The surface covered by this nanobody lay mostly on helices of a TNase-like domain-containing protein from Acinetobacter, with a few loop residues completing it. It mixed aromatic and aliphatic side chains with aspartates, arginines and other polar groups.

Target sequence: MDIKNISASLLVWLASYGLAHADFVGRVVGVHDGDTITVLTDSNTQYKVRLANIDAPELKQPFGQKAKQVMSDFVFNQPVLIQEQGQDRYGRVIGTVLKGNDNVNRLMVRHGYAWAYRQYLNDSVMINLESYAQQQKLGMWHDANNISPEQWRRMNSQK

Starting nanobody: EVQLVESGGGVVQPGRSLRLSCAASGFTLNSYAMSWVRQAPGKGLEWIGDILRSGFIIYNPSLKSLVTISRDDSTNTLYLQMNSLRAEDTAIYYCAKFDTDSNVIYDLWGKGTLVTVSS

Modelled complex:
Amino acid sequence: MDIKNISASLLVWLASYGLAHADFVGRVVGVHDGDTITVLTDSNTQYKVRLANIDAPELKQPFGQKAKQVMSDFVFNQPVLIQEQGQDRYGRVIGTVLKGNDNVNRLMVRHGYAWAYRQYLNDSVMINLESYAQQQKLGMWHDANNISPEQWRRMNSQK
Amino acid sequence: EVQLVESGGGVVQPGRSLRLSCAASGFTLNSYAMSWVRQAPGKGLEWIGDILRSGFIIYNPSLKSLVTISRDDSTNTLYLQMNSLRAEDTAIYYCAKFDTDSNVIYDLWGKGTLVTVSS
């Protein structure tokens, strides 16, 4: 391969690499539940963002509407930085949401409005925050009968 | 050198207001999230609220109508305003530094200041 072909391959690789790993900023224009938001960039692109490493109660589950409201109180109509970690099969960006220097993913768990998502745990701090929220009976943890969103989804999948 | 010092506690009558202070030294207060926490006699620790690095404040919902957290960056001081105090608000009040990027929930505590609400 000559220099022209090498240069074209490298340029495509750098562009793909940059897009796949680039953080982006935008304003939160939608809050769908306690772990899913819509972010509008300055280029008028909307991204549906699923907060990484957490699992908030489903909207019809107990505390689901409260978790949505807390997420809205944290971020709605505010600028955020999205640290992209991947995408799911539905086209959602999976990432960490930063409001200023505050990690919103961790704050949802810290305050008892989301579970740490243990299946692919790559954030050991998240486990400690969940334990603190449980110990202090914060948010949903004041209810001894609360169940995980995963368990609730299994119990209610026929509906 | 790094420390938190609470002040402003004391004996107050029910229905009155009280403002607690937490002076930080050895670090810049607004570089970290801060908490107010209290412990009533015979009870465990009760979280009152957080102020985040950004200045956003989150309250314990059961206390939200009674308390206001604020921070004065020019004096490196955190405040807890308490209104309409009740006997059940008798407790030792602590400020604490936390960091959601750390495996330690609170890495610095004040000594606490006692508030007694009694007639």

Every structure and every effect on binding described here came from computation, not experiment. Residues are numbered sequentially along each chain, not by an antibody scheme.

At the start, the binder's CDR2 loop covered target F74, D102, L107 and H111, while CDR3 lay across target R106, N128, L129 and Y132. All three CDRs reached target R110. Each mutant was made from, and compared with, the best design so far, called the parent.

The I58F mutant was predicted to bind more tightly than the starting design and became the parent. Both side chains at this CDR2 position rested against target F74 and H111, but the broader phenyl ring probably suited those two rings better. Binder L52 also gained contact with target F74, and binder T100 with target L107.

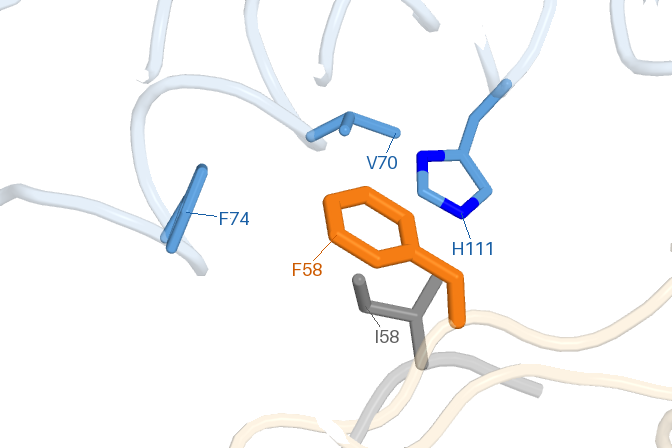
I58F, with the old side chain in gray, the new one in orange, and target V70, F74 and H111 in blue. Only one of the repeated predictions is pictured each time, with dashes for its possible hydrogen bonds; the description keeps to bonds found in a majority of the models.

Carrying L52V/F56I, the binder matched the parent in modelled binding, and the pair was not kept. In CDR2, the smaller valine retained leucine's contacts with target F74, D102 and L107. Isoleucine stayed on target F74 but lost target D73, suggesting that some trimming of these nonpolar residues was tolerated.

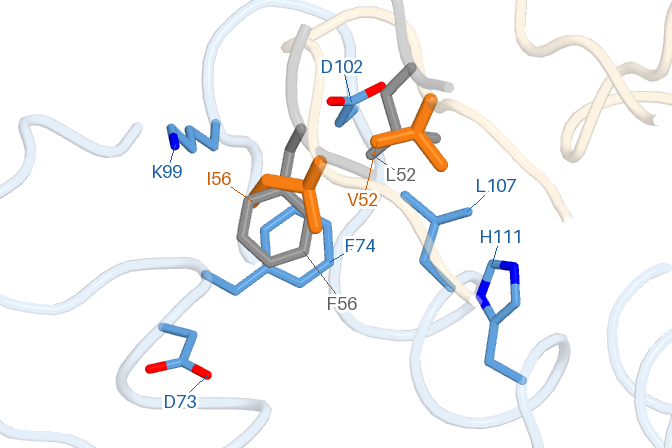
L52V/F56I beside target D73, F74, D102 and L107.

With N103L in the binder's CDR3, predicted affinity held steady, so the parent stayed. The asparagine side chain had hydrogen-bonded to target S124, N128 and the backbone of V125. Leucine instead lay against target S124 and V125, keeping only a backbone bond to target N128. Nonpolar contact apparently made up for the lost bonds.

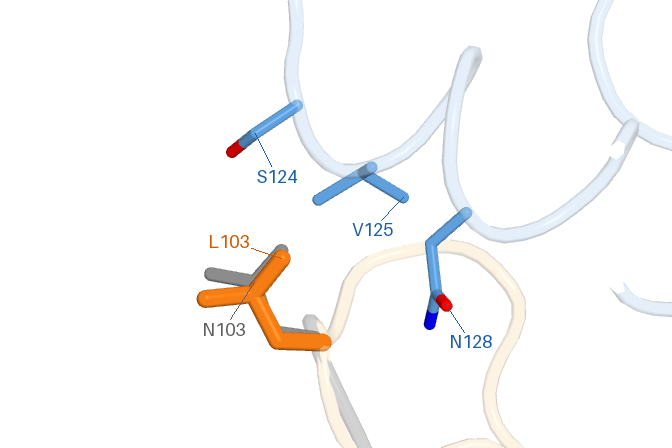
Binder N103L near target S124, V125 and N128.

The D101L/N103Q mutant was expected to bind much as the parent did and was set aside. Binder D101 gave up its salt bridge to target R106, position 103 lost its hydrogen bonds, and both new CDR3 side chains only grazed the target. Those polar links may have been worth little, as is common where water competes for them.

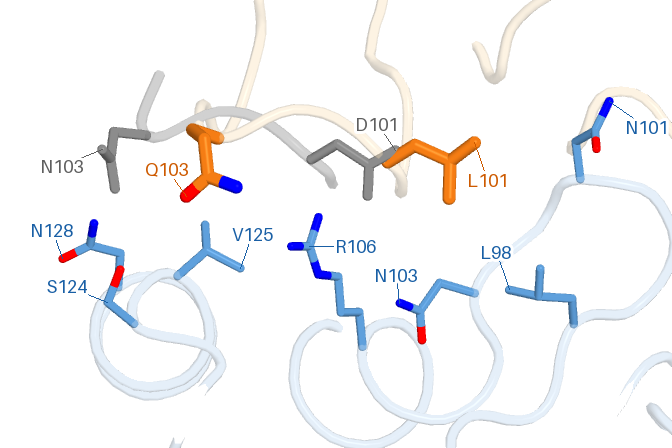
Binder D101L/N103Q with target R106, S124, V125 and N128.

The binder carrying F58Q fell far short of the parent in computed binding. Glutamine still touched target H111 but no longer met target F74. A flexible, polar amide was probably a poor substitute for a ring on this aromatic patch.

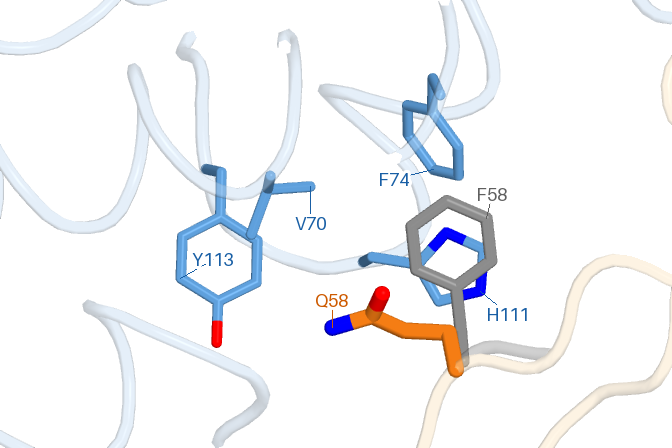
F58Q facing target V70, F74, H111 and Y113.

With R53T/T100V, predicted affinity rose, and both replacements were carried forward. In CDR2, arginine had contacted target N101 and formed a salt bridge with target D102; threonine hydrogen-bonded to that aspartate through both side chain and backbone. In CDR3, valine kept threonine's contacts with target L107 and L129 and traded a backbone bond to target R106 for packing. A methyl in place of a hydroxyl plausibly suited the leucines, though neither replacement was tested alone.

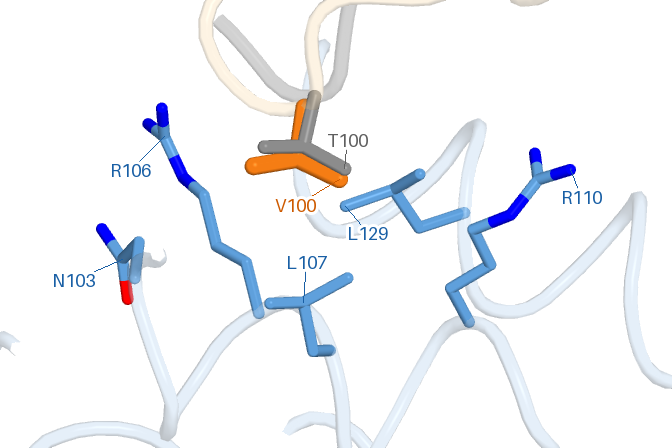
T100V among target R106, L107, R110 and L129.

The L52N/V100L mutant was predicted to bind less tightly than this new parent. Asparagine at 52 kept target L107 but lost target F74 and D102, whereas leucine at 100 retained all of valine's partners. The polar residue in a largely nonpolar spot was thus the likelier cause, although the pair left this unproven.

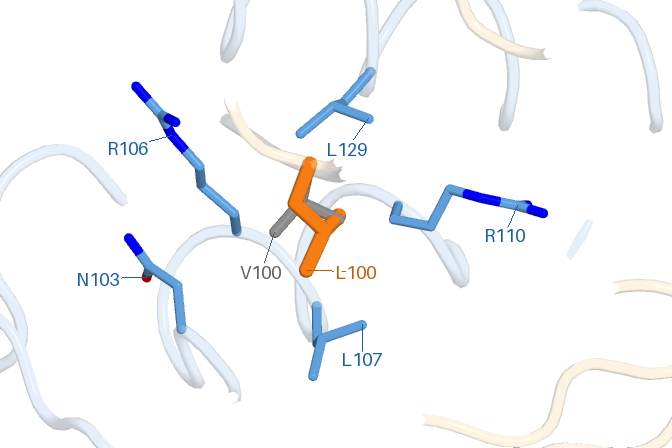
V100L among target R106, L107, R110 and L129.

Carrying S102R, the binder equalled the parent in modelled binding, and serine was retained. Either side chain at this CDR3 position merely brushed target V125, so the added charge and length seemed to have little to act on.

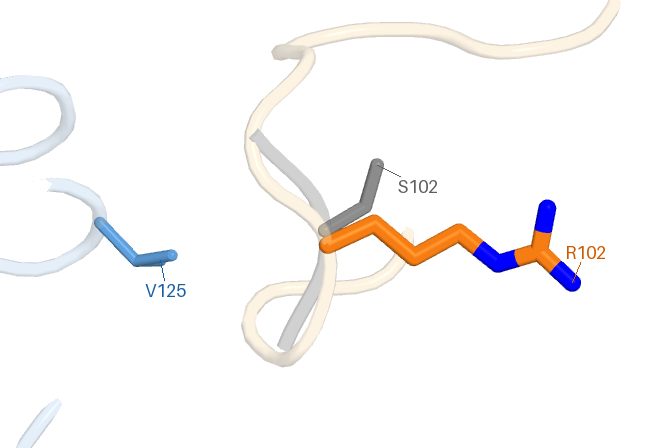
Binder S102R near target V125.

With T53Y/F58T, expected affinity fell sharply. Tyrosine leaned on target N101 but lost both hydrogen bonds to target D102. Threonine at 58 reached only target H111, where phenylalanine had also covered target V70, F74 and Y113. Either CDR2 loss could have mattered, and the second echoed F58Q.

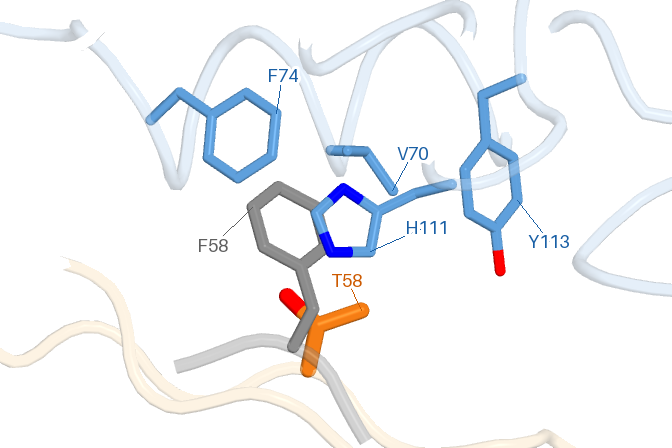
F58T facing target V70, F74, H111 and Y113.

The S35W/S54H mutant was predicted to bind far more weakly than the parent. Binder S35, in CDR1, had hydrogen-bonded to target R110, and binder S54, in CDR2, to target D102. Bulky rings may not have fitted where serines did, but the mutant could not be placed reliably on the target, so no new contacts explained the result.

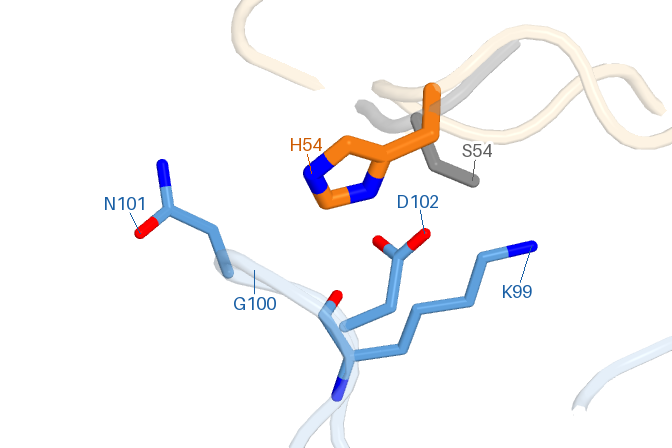
S54H beside target K99, G100, N101 and D102.

The binder carrying D50Q/V100W lagged far behind the parent in computed binding. Neutral glutamine in CDR2 kept the hydrogen bond to target H111 but lost the salt bridge to target R110. Tryptophan left target L129 and spread onto target D102, N103 and R110, while binder F58 lost target F74 and Y113. This mutant alone could not separate the effects of charge and bulk.

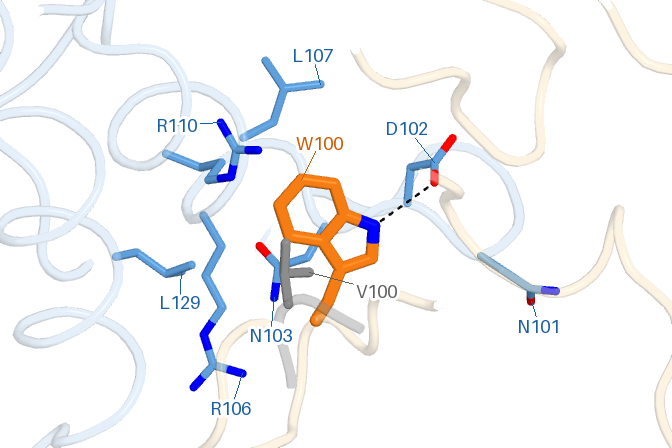
V100W with target D102, N103, R106, L107, R110 and L129.

With T53K/F58T, predicted affinity dropped steeply. Lysine bonded to the backbone of target N101 and, despite its charge, did not pair with target D102. Threonine at 58 gained a hydrogen bond to target H111 but lost the ring's other partners, again suggesting that a small polar residue served this patch poorly.

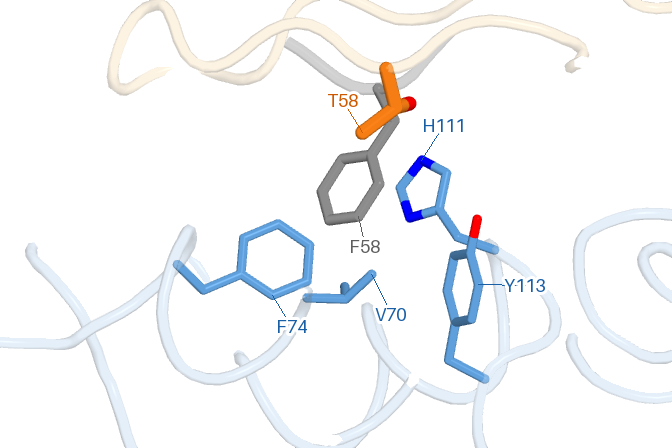
F58T alongside target V70, F74, H111 and Y113.

The V100W mutant was expected to bind about as well as the parent, which kept its valine. Tryptophan again left target L129 and covered target D102, N103, R106, L107 and R110. Since that bulk was tolerated alone, D50Q and its lost salt bridge probably explained the earlier pair's large drop. Binder F58 lost target F74 here too, so that single contact was unlikely to be the ring's whole contribution.

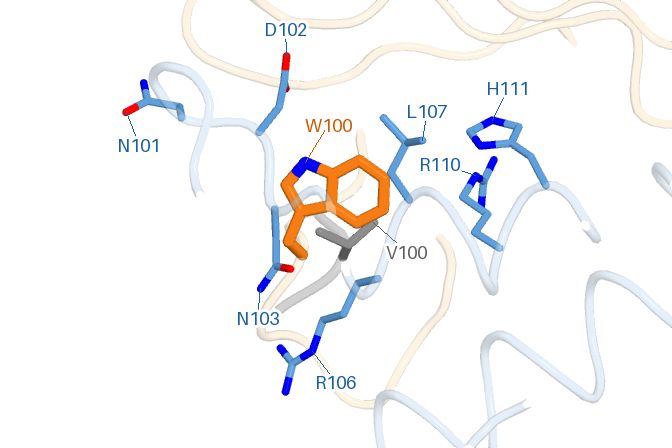
V100W with target D102, N103, R106, L107, R110 and H111.

Carrying D50E/S102F, the binder did far worse than the parent in modelled binding. Glutamate preserved the salt bridge to target R110 and the hydrogen bond to target H111, while phenylalanine added packing against target R106, V125 and L129. These contacts did not explain the drop. Binder F58, F98 and V100 each lost a partner, hinting that one or both larger side chains disturbed the fit.

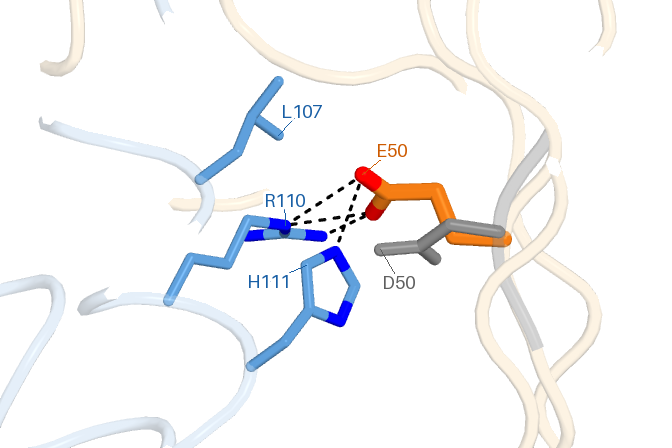
D50E beside target L107, R110 and H111.

With L52V/N103L, predicted affinity rose, and this mutant became the parent. Valine kept target F74, D102 and L107. Leucine exchanged a hydrogen bond to target S124 for nonpolar contact with target V125, retaining the backbone bond to target N128. Both replacements had appeared in neutral mutants of an earlier parent, so the gain may have depended on their pairing or on the intervening R53T/T100V.

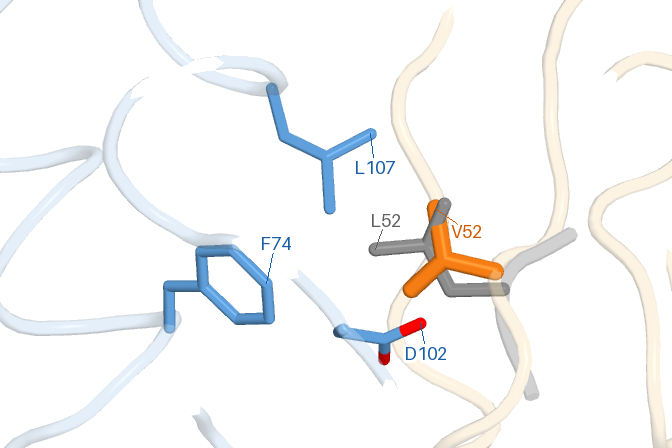
L52V against target F74, D102 and L107.

The L103I mutant was predicted to bind as the parent did, and leucine stayed. Isoleucine kept the contact with target V125 and the backbone bond to target N128, and also touched target S124. The site seemed indifferent to where the side chain branched.

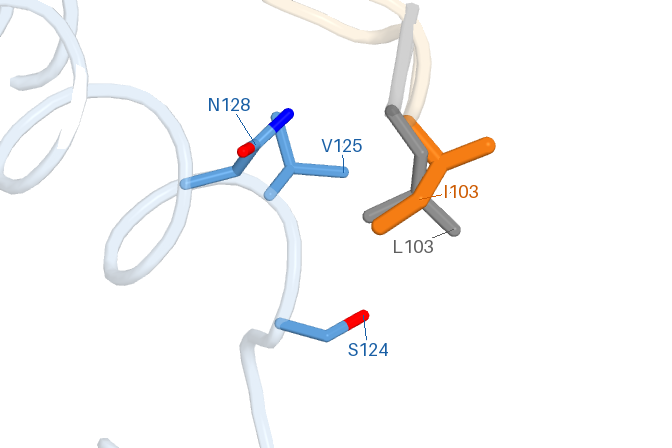
Binder L103I near target S124, V125 and N128.

The binder carrying V52L/Y106W greatly underperformed the parent in computed binding. Restoring leucine at 52 left that position's partners unchanged. In CDR3, tryptophan still lay against target Y132 but lost tyrosine's hydrogen bonds to target R110 and Y132, and binder V100 came away from target R106 and L107. Because earlier parents had carried L52, Y106W was the likelier cause of most of the loss.

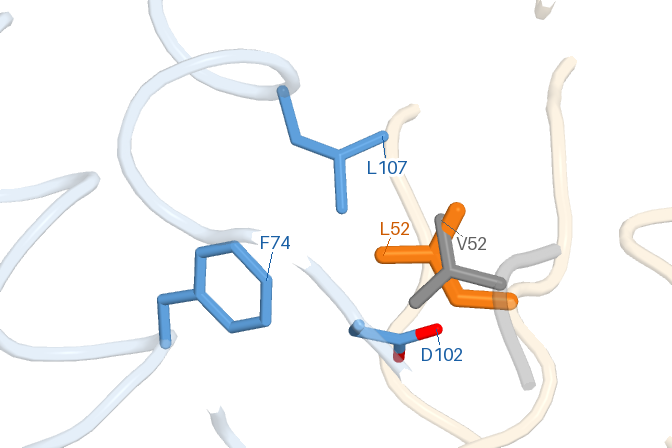
V52L against target F74, D102 and L107.

The best design overall carried L52V/R53T/I58F/T100V/N103L. It was predicted to bind far better than the starting nanobody, and its interface was modelled with confidence.

Final nanobody: EVQLVESGGGVVQPGRSLRLSCAASGFTLNSYAMSWVRQAPGKGLEWIGDIVTSGFIFYNPSLKSLVTISRDDSTNTLYLQMNSLRAEDTAIYYCAKFDVDSLVIYDLWGKGTLVTVSS

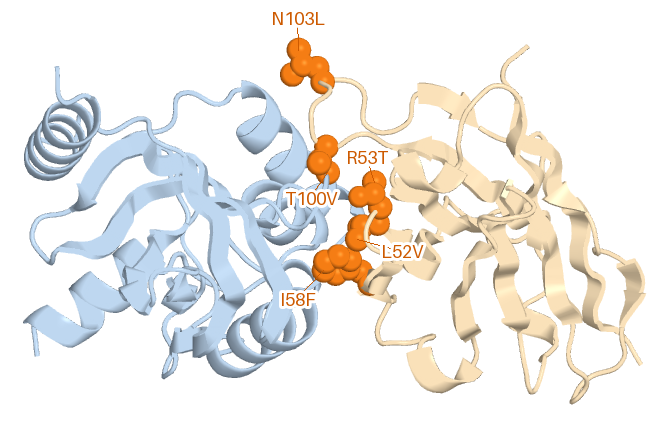
The final complex, with the target in pale blue, the binder in pale orange and the side chains that differ from the start as orange spheres.

For this target, the predictions favored nonpolar packing around a few well-placed polar bonds. In the binder's CDR2, they favored phenylalanine at 58 over target V70, F74, H111 and Y113, a compact aliphatic residue at 52, and small hydroxyl residues at 53 and 54 to hydrogen-bond with target D102. In CDR3, they favored nonpolar residues at 100, against target L107, and at 103, against target V125, with some latitude in shape. They also favored keeping binder S35, D50 and Y106 around target R110, although each was replaced only as part of a pair. By contrast, the salt bridge from binder D101 appeared dispensable, and arginine at binder position 102 added nothing. The changes to avoid, by the same predictions, were polar residues at binder position 58 and probably 52, bulky replacements for the bonded serines or Y106, and altering the charge or length of D50.